# Reading a minibinder's interface with cytidine deaminase

The surface this binder covers is a helix near the target's N-terminus, flanked by a short loop and by another loop toward the C-terminus. The target is a cytidine deaminase from the Parcubacteria group, and the 79-residue minibinder lays a β-sheet across it.

Target sequence: MLPDSYAVILAARAMEATKKAYAPYSNFPVGAAVAHTSKIAIGCNVENQSFGLTMCAERVAIYSAITTGWLNKTTKITALAVYAVNQDYVKPCGACLQVISEFADENTVILLMDRSNGPIKQLKFADLLPQAFSLE

Starting binder: DIYIEEYEEAGNKVIKYIFKLKDGTILIIYVVEIEDDLIIYVKEIKDGKEKYLMISMPKNKNLSPKDILEIVIKKLKEQ

In silico complex, binder last:
């Protein structure tokens, strides 16, 4: 699993990202931080009146990492942290897990955060979405 | 006893403290500067039990190791 300082930094970046969330319909701000080694991108959820158009924080972070130029098919996600101000240890939804899987490997870690005084939880991505859909 | 290490991790300034208190309690503390905030993550090891705490506050210049310990102890007592 990841060193504590690395996990804390991603957790902190995810918490920072929640401050920018556009969540007027759910009042459920979420932030995410995605990393490959020392490169980090952040994202927050962006809701739409048409709820099917709402974009989760995890996907926003991944899209930012791609446009910034460091995330691609040969670089893999080291870790992705998710923080929600209204719920402890929120896991990525199935759609977000599928998006993450495009750039995940056996070492990819999902970091879940508690609003209160619980530890930062580290889960292997493969435990959250085993045998993800692939065109292979 | 106090251990202090300063470094950068993924572009962020980090200060790691380890405090060993008289009662045998160990506090492992990471202080991270992110934008305009200071994030303090605490792992308390006491009587074989682990307790965790994350504190977010505005950046404050000139916080000493003693200041950090006092903030952490105060927050731990509020649990």
């Amino acid at each position: 699993m990841l060193p504590d300082s690395y996990a804390v930094i991603l957790a902190a970046r995810a918490m920072e990202a929640t401050k920018k969330a556009y969540a007027p319909y759910s009042n459920f701000p979420v932030g995410a931080a995605v990393a490959h080694t020392s490169k980090i991108a952040i994202g927050c959820n962006v809701e739409n009146q048409s709820f099917g158009l709402t974009m989760c924080a995890e996907r926003v972070a991944i899209y930012s990492a791609i446009t910034t130029g460091w995330l691609n098919k040969t670089t893999k996600i080291t870790a992705l942290a998710v923080y929600a101000v209204n719920q402890d240890y929120v896991k990525p939804c199935g759609a977000c897990l599928q998006v993450i899987s495009e750039f995940a490997d056996e070492n990819t870690v999902i970091l879940l955060m508690d609003r209160s005084n619980g530890p930062i939880k580290q889960l292997k991505f493969a435990d959250l979405l085993p045998q993800a859909f692939s065109l292979e | 006893d106090i251990y202090i290490e300063e470094y950068e991790e993924a572009g962020n300034k980090v200060i790691k403290y380890i405090f060993k208190l008289k009662d045998g309690t160990i506090l492992i503390i990471y202080v991270v500067e992110i934008e305009d905030d200071l994030i303090i993550y605490v792992k308390e090891i006491k009587d074989g039990k682990e307790k965790y705490l994350m504190i977010s506050m505005p950046k404050n210049k000139n916080l000493s190791p003693k200041d950090i310990l006092e903030i952490v102890i105060k927050k731990l007592k509020e649990q």

All structures and binding changes here are computed predictions, and none is confirmed by measurement. Each mutant is built on the current lead, the best design so far, and compared with it. Substitutions always refer to the binder.

## The sheet over the target helix

The first mutant combines V14Y, Y30S, I34K and Y41N, and ranks far lower than the start. No reliable pose emerges. In the start, binder Y30 rests on target D4 and S5, while Y41 covers target V8 and I120 and hydrogen-bonds to the I120 backbone. Losing both rings may remove important support, though the other substitutions could contribute.

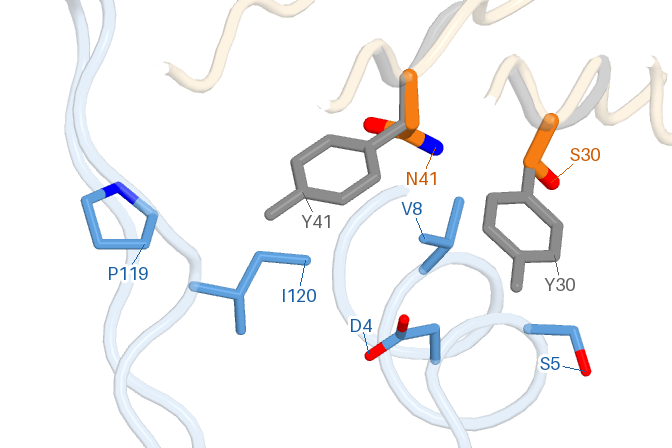
Y41N and Y30S, laid onto the earlier pose near target D4, S5, V8 and I120, with old side chains gray, new ones orange and target residues blue. These views use one predicted model apiece and draw its polar contacts as dashes; the description keeps to bonds found in a majority of the models.

Y30I with Y52M is predicted to be harmful, so the start remains the lead. Isoleucine still meets target D4 and S5, but methionine keeps only P119 of the target's G118–P119 pair. New bonds elsewhere, to target D4 and N117, apparently do not compensate.

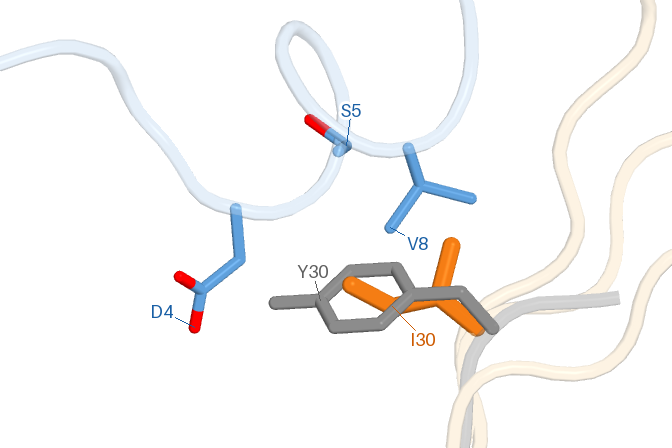
Y30I beside target D4, S5 and V8.

E35K with Y52E ranks about level and is not adopted. Binder K35 escapes the like charge of target E16 only to approach another, target K20. Binder E52 retains its contact with target P119, suggesting that a ring is dispensable here.

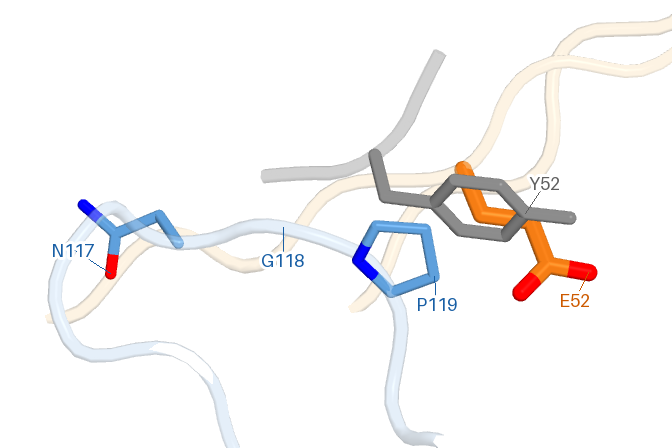
Y52E beside target N117, G118 and P119.

## The loops on either side

A10M with Y52E is predicted to be helpful and becomes the current lead. Alanine reaches only target S38, whereas the long, flexible methionine also lies against Y6, I9 and I40. Since Y52E also appears in the preceding neutral mutant, filling this hydrophobic patch is the likelier source of the gain.

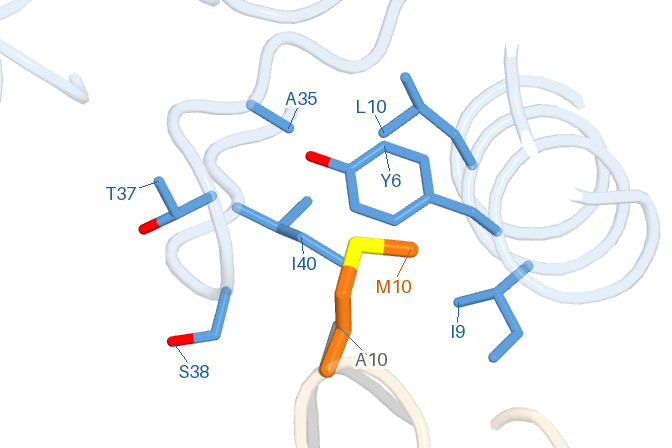
A10M among target Y6, I9, S38 and I40.

Y30H with M54N is expected to hurt badly and is dropped. Histidine only grazes target D4 and S5, losing the tyrosine's hydrogen bond to D4. Asparagine bonds to the backbone of target G118 but gives up methionine's packing on M15 and I120, probably a poor trade on a greasy surface.

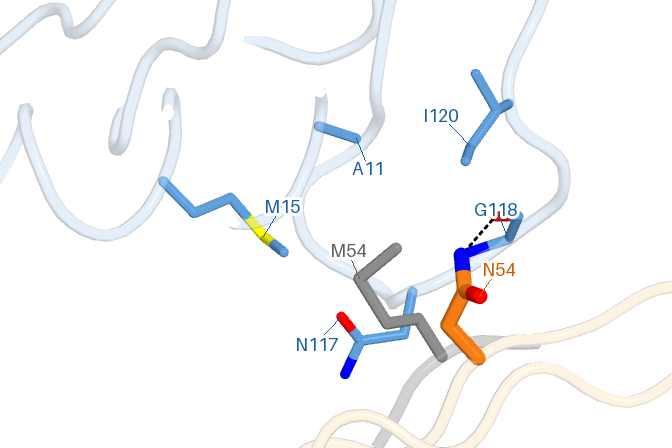
M54N near target M15, N117, G118 and I120.

The mutant carrying E9Y, M10I, I34D and E52L ranks far lower. Binder positions 9, 10 and 52 keep their partners. Position 34, however, exchanges packing on target A12 and R13 for a carboxylate beside target E16, and that repulsion is one plausible cause.

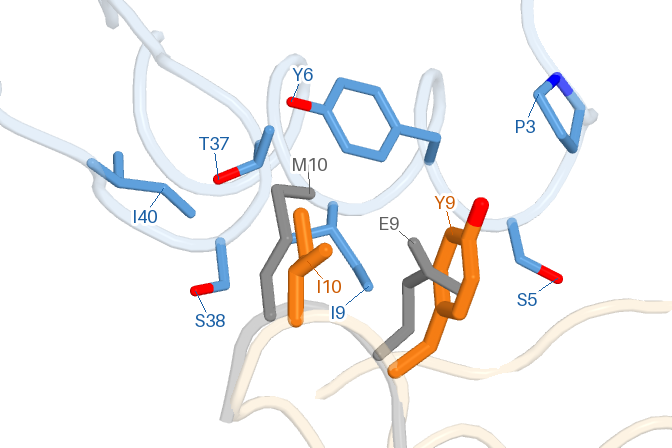
M10I and E9Y near target S5, Y6, I9, S38 and I40.

Together, V32P, D37E, L53F and M54F are predicted to be harmful, leaving the lead unchanged. Binder E37 preserves the salt bridge to target K19, but F54 loses target I120 and the backbone hydrogen bond with N117. Binder P32 shifts from target I9 to V8 and, lacking a backbone NH, may also disturb its strand.

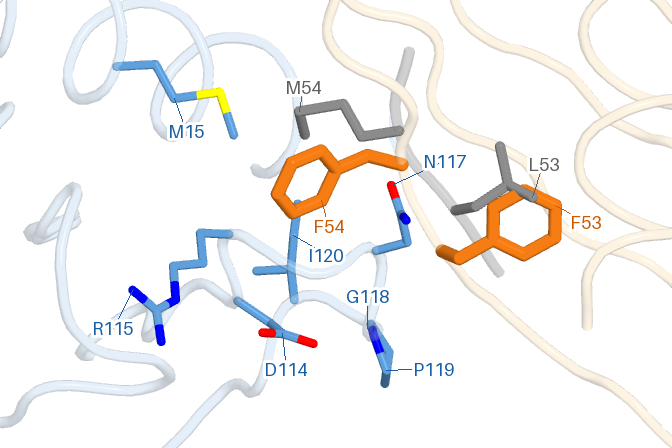
M54F and L53F near target M15, D114, N117 and I120.

## The strands and their neighbours

For V14T with L53S, the prediction is a large loss. Binder position 14 leaves target S5 and only brushes I9, and Y7 also lets go of S5. Position 53 hardly meets the target before or after. Both substitutions make a hydrophobic strand residue polar, so the cost may lie partly within the binder's fold.

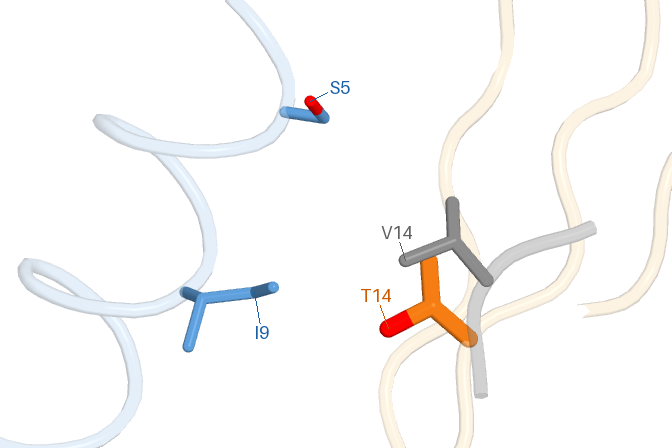
V14T near target S5 and I9.

E9Y with N12F also ranks far below the lead. Binder Y9 keeps the same partners, and F12 adds target R13 to I9. Meanwhile binder Y7 and V14 lose target S5, and V32 loses I9, which suggests that the new rings displace their neighbours.

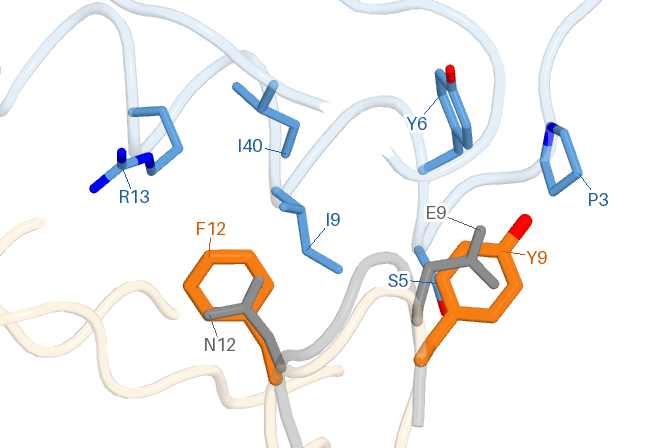
E9Y and N12F near target S5, Y6, I9 and R13.

I34L with M54L ranks higher and takes over as the current lead. Binder L34 lies against target A12 and E16 rather than A12 and R13. L54 gives up target M15 but keeps I120 and adds backbone hydrogen bonding to N117. Both positions stay hydrophobic, so a better fit of shape may explain the gain, though neither can be credited alone.

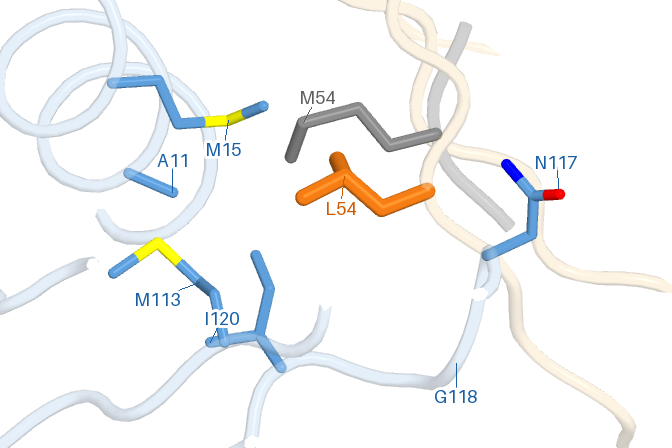
M54L near target M15, N117 and I120.

L53I with K59Y is predicted to be harmless but no help, and the lead stands. Isoleucine touches target N117 as leucine does, and position 59 makes no lasting target contact with either side chain.

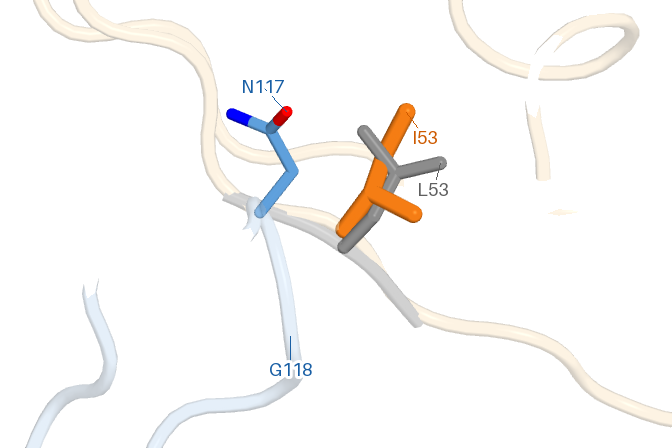
L53I beside target N117 and G118.

Combining N12H, L34W, Y41F and E52L is expected to hurt severely. Yet binder H12 and W34 gain hydrogen bonds to target R13 and E16, and L52 spreads along target N117 to I120. F41 keeps target V8 but loses D4, while V14 and V32 lose contacts on the target helix. The contacts do not readily explain so large a drop.

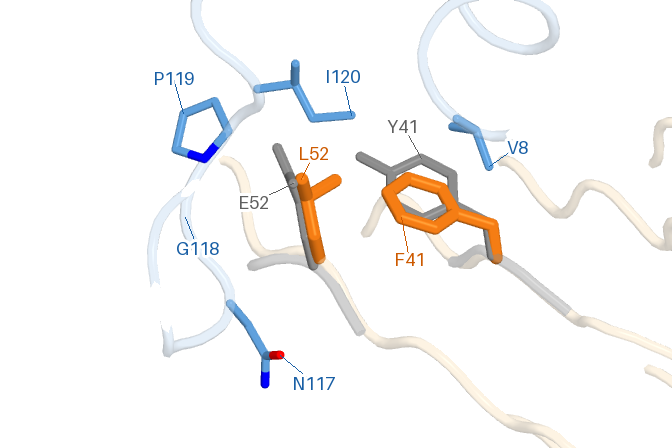
E52L and Y41F near target V8 and N117 to I120, with the old binder laid onto the new pose.

## The rim of the interface

D36E with K75Q makes no appreciable difference to the ranking and is set aside. The longer E36 forms a salt bridge with target K19, and Q75 hydrogen-bonds to target N117, although binder L54 loses a bond there. Polar pairs at the rim compete with water, which may limit their value.

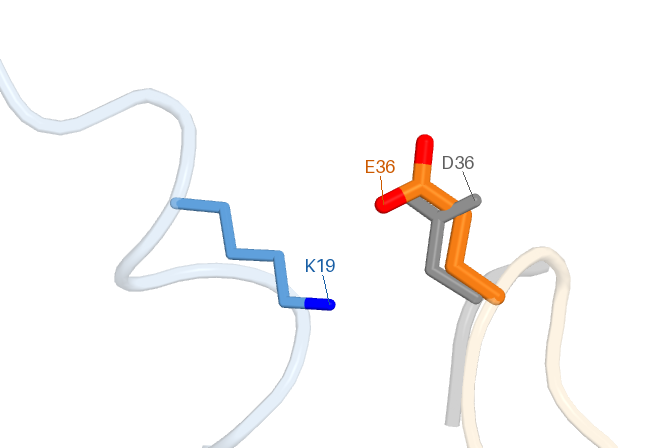
D36E beside target K19.

The mutant with N12L, K20R, I29T and E35K ranks lower. Binder position 12 moves from target I9 to R13. K35 removes the repulsion with target E16, but the backbone hydrogen bond to it goes too. Binder positions 20 and 29 have no stable target contact, so any effect of theirs is probably indirect.

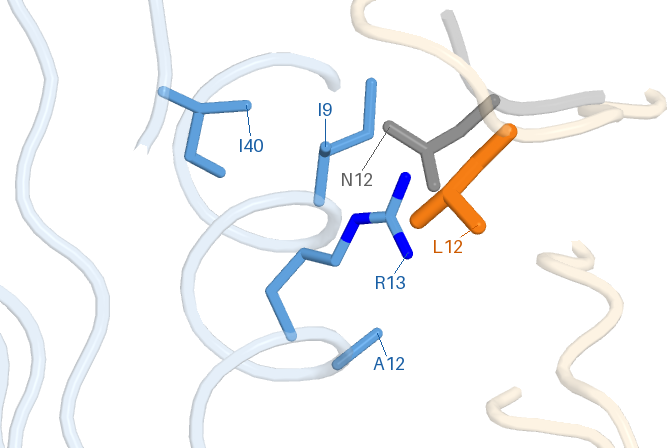
N12L near target I9, A12 and R13.

M10P with L34G is predicted to be very harmful. Proline retains only target S38, abandoning Y6, I9 and I40, and glycine has no side chain to cover target A12. Both binder loops lose hydrophobic packing, and their backbone shapes may change as well.

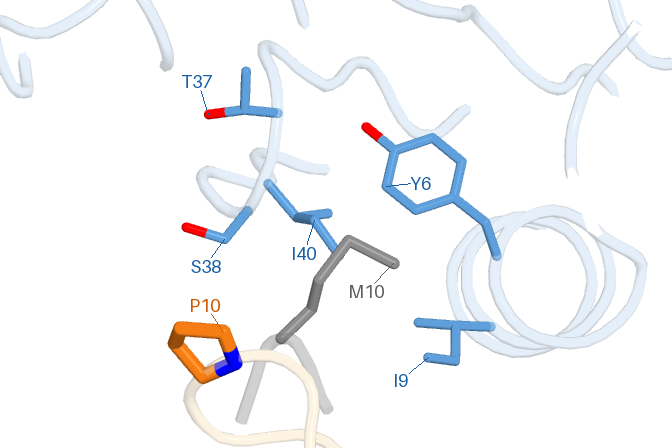
M10P near target Y6, I9, S38 and I40.

## The two ends of the target helix

Y7W, L53I, S56Q and I68M together are expected to help, and this mutant becomes the current lead. Glutamine reaches far enough to lie against target M15, which serine only skims. Binder W7 and I53 touch the target lightly, and M68 has no persistent contact. S56Q offers the most visible explanation, but it is not tested alone.

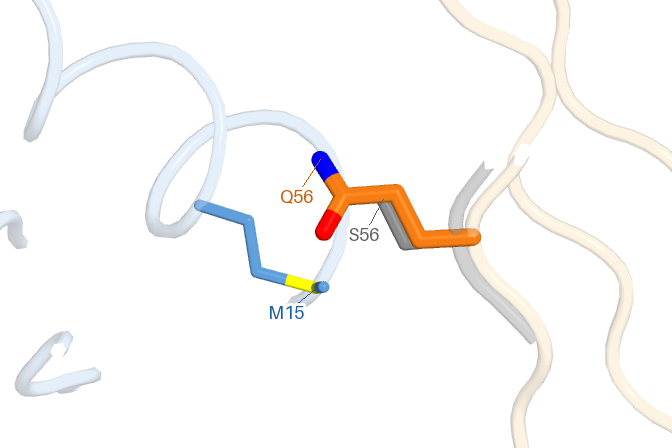
S56Q beside target M15.

K43Y with L54M ranks about the same, so the lead is retained. Tyrosine forfeits the salt bridge to target D4, while methionine keeps target M15, I120 and the backbone pairing with N117. Binder Y41 gains a hydrogen bond to the backbone of target I120, possibly offsetting the loss.

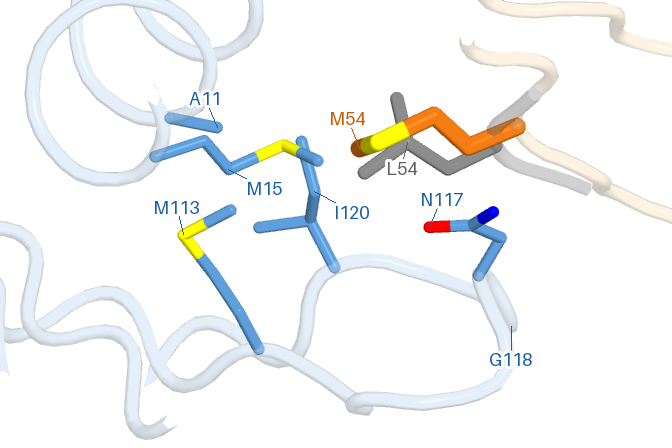
L54M near target M15, N117 and I120.

Y30E with Q79S ranks much lower and is not kept. Glutamate hydrogen-bonds to the backbone of target S5 but puts a negative charge beside target D4. Position 79 loses only a faint touch on target S116 and N117, so the missing ring and the repulsion are the likelier causes.

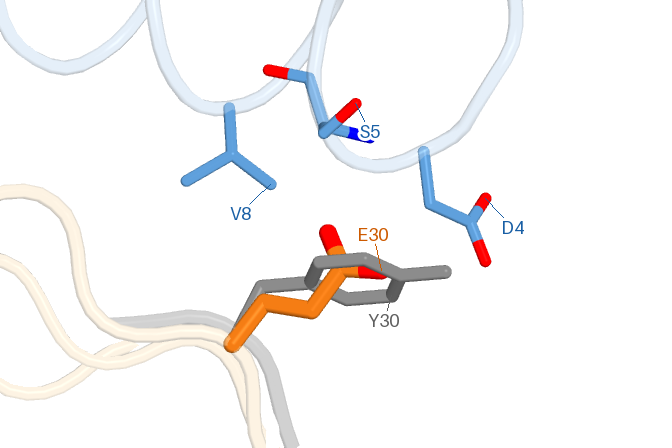
Y30E beside target D4, S5 and V8.

## What this target wants from a binder

The best design carries Y7W, A10M, I34L, Y52E, L53I, M54L, S56Q and I68M. It ranks far above the start, and its interface is predicted with confidence.

Final binder: DIYIEEWEEMGNKVIKYIFKLKDGTILIIYVVELEDDLIIYVKEIKDGKEKEILIQMPKNKNLSPKDMLEIVIKKLKEQ

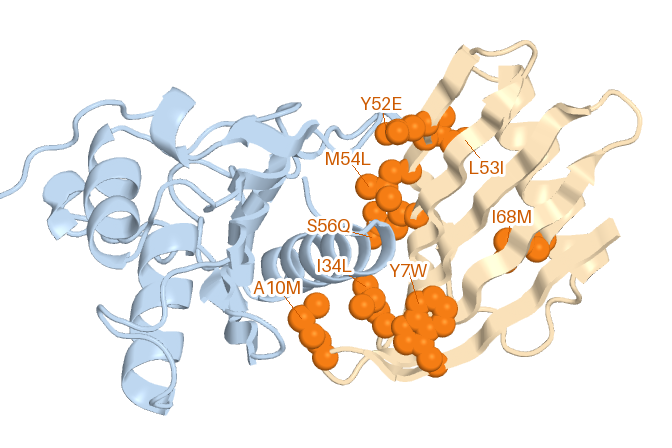
The whole final complex, with the target pale blue, the binder pale orange and side chains that differ from the start as orange spheres.

Because every mutant changes several positions, the preferences are inferences. The predictions favor hydrophobic cover along the target helix: binder V14, V32, L34 and I39 over target V8, I9, A12 and M15, with methionine at position 10 reaching target Y6, I9 and S38. They favor keeping tyrosine at position 30, against target D4 and S5, and at 41, against V8 and I120. Position 54 suits leucine or methionine, covering target M15 and I120 while its backbone pairs with N117, and glutamine at 56 extends the cover of M15.

At the rim, binder D37 and K43 pair with target K19 and D4, but an extra salt bridge brings no clear predicted gain. The predictions argue against placing new acids at position 30 or 34, near target D4 and E16, against tyrosine at 9, and against stripping hydrophobic side chains from the sheet or its loops.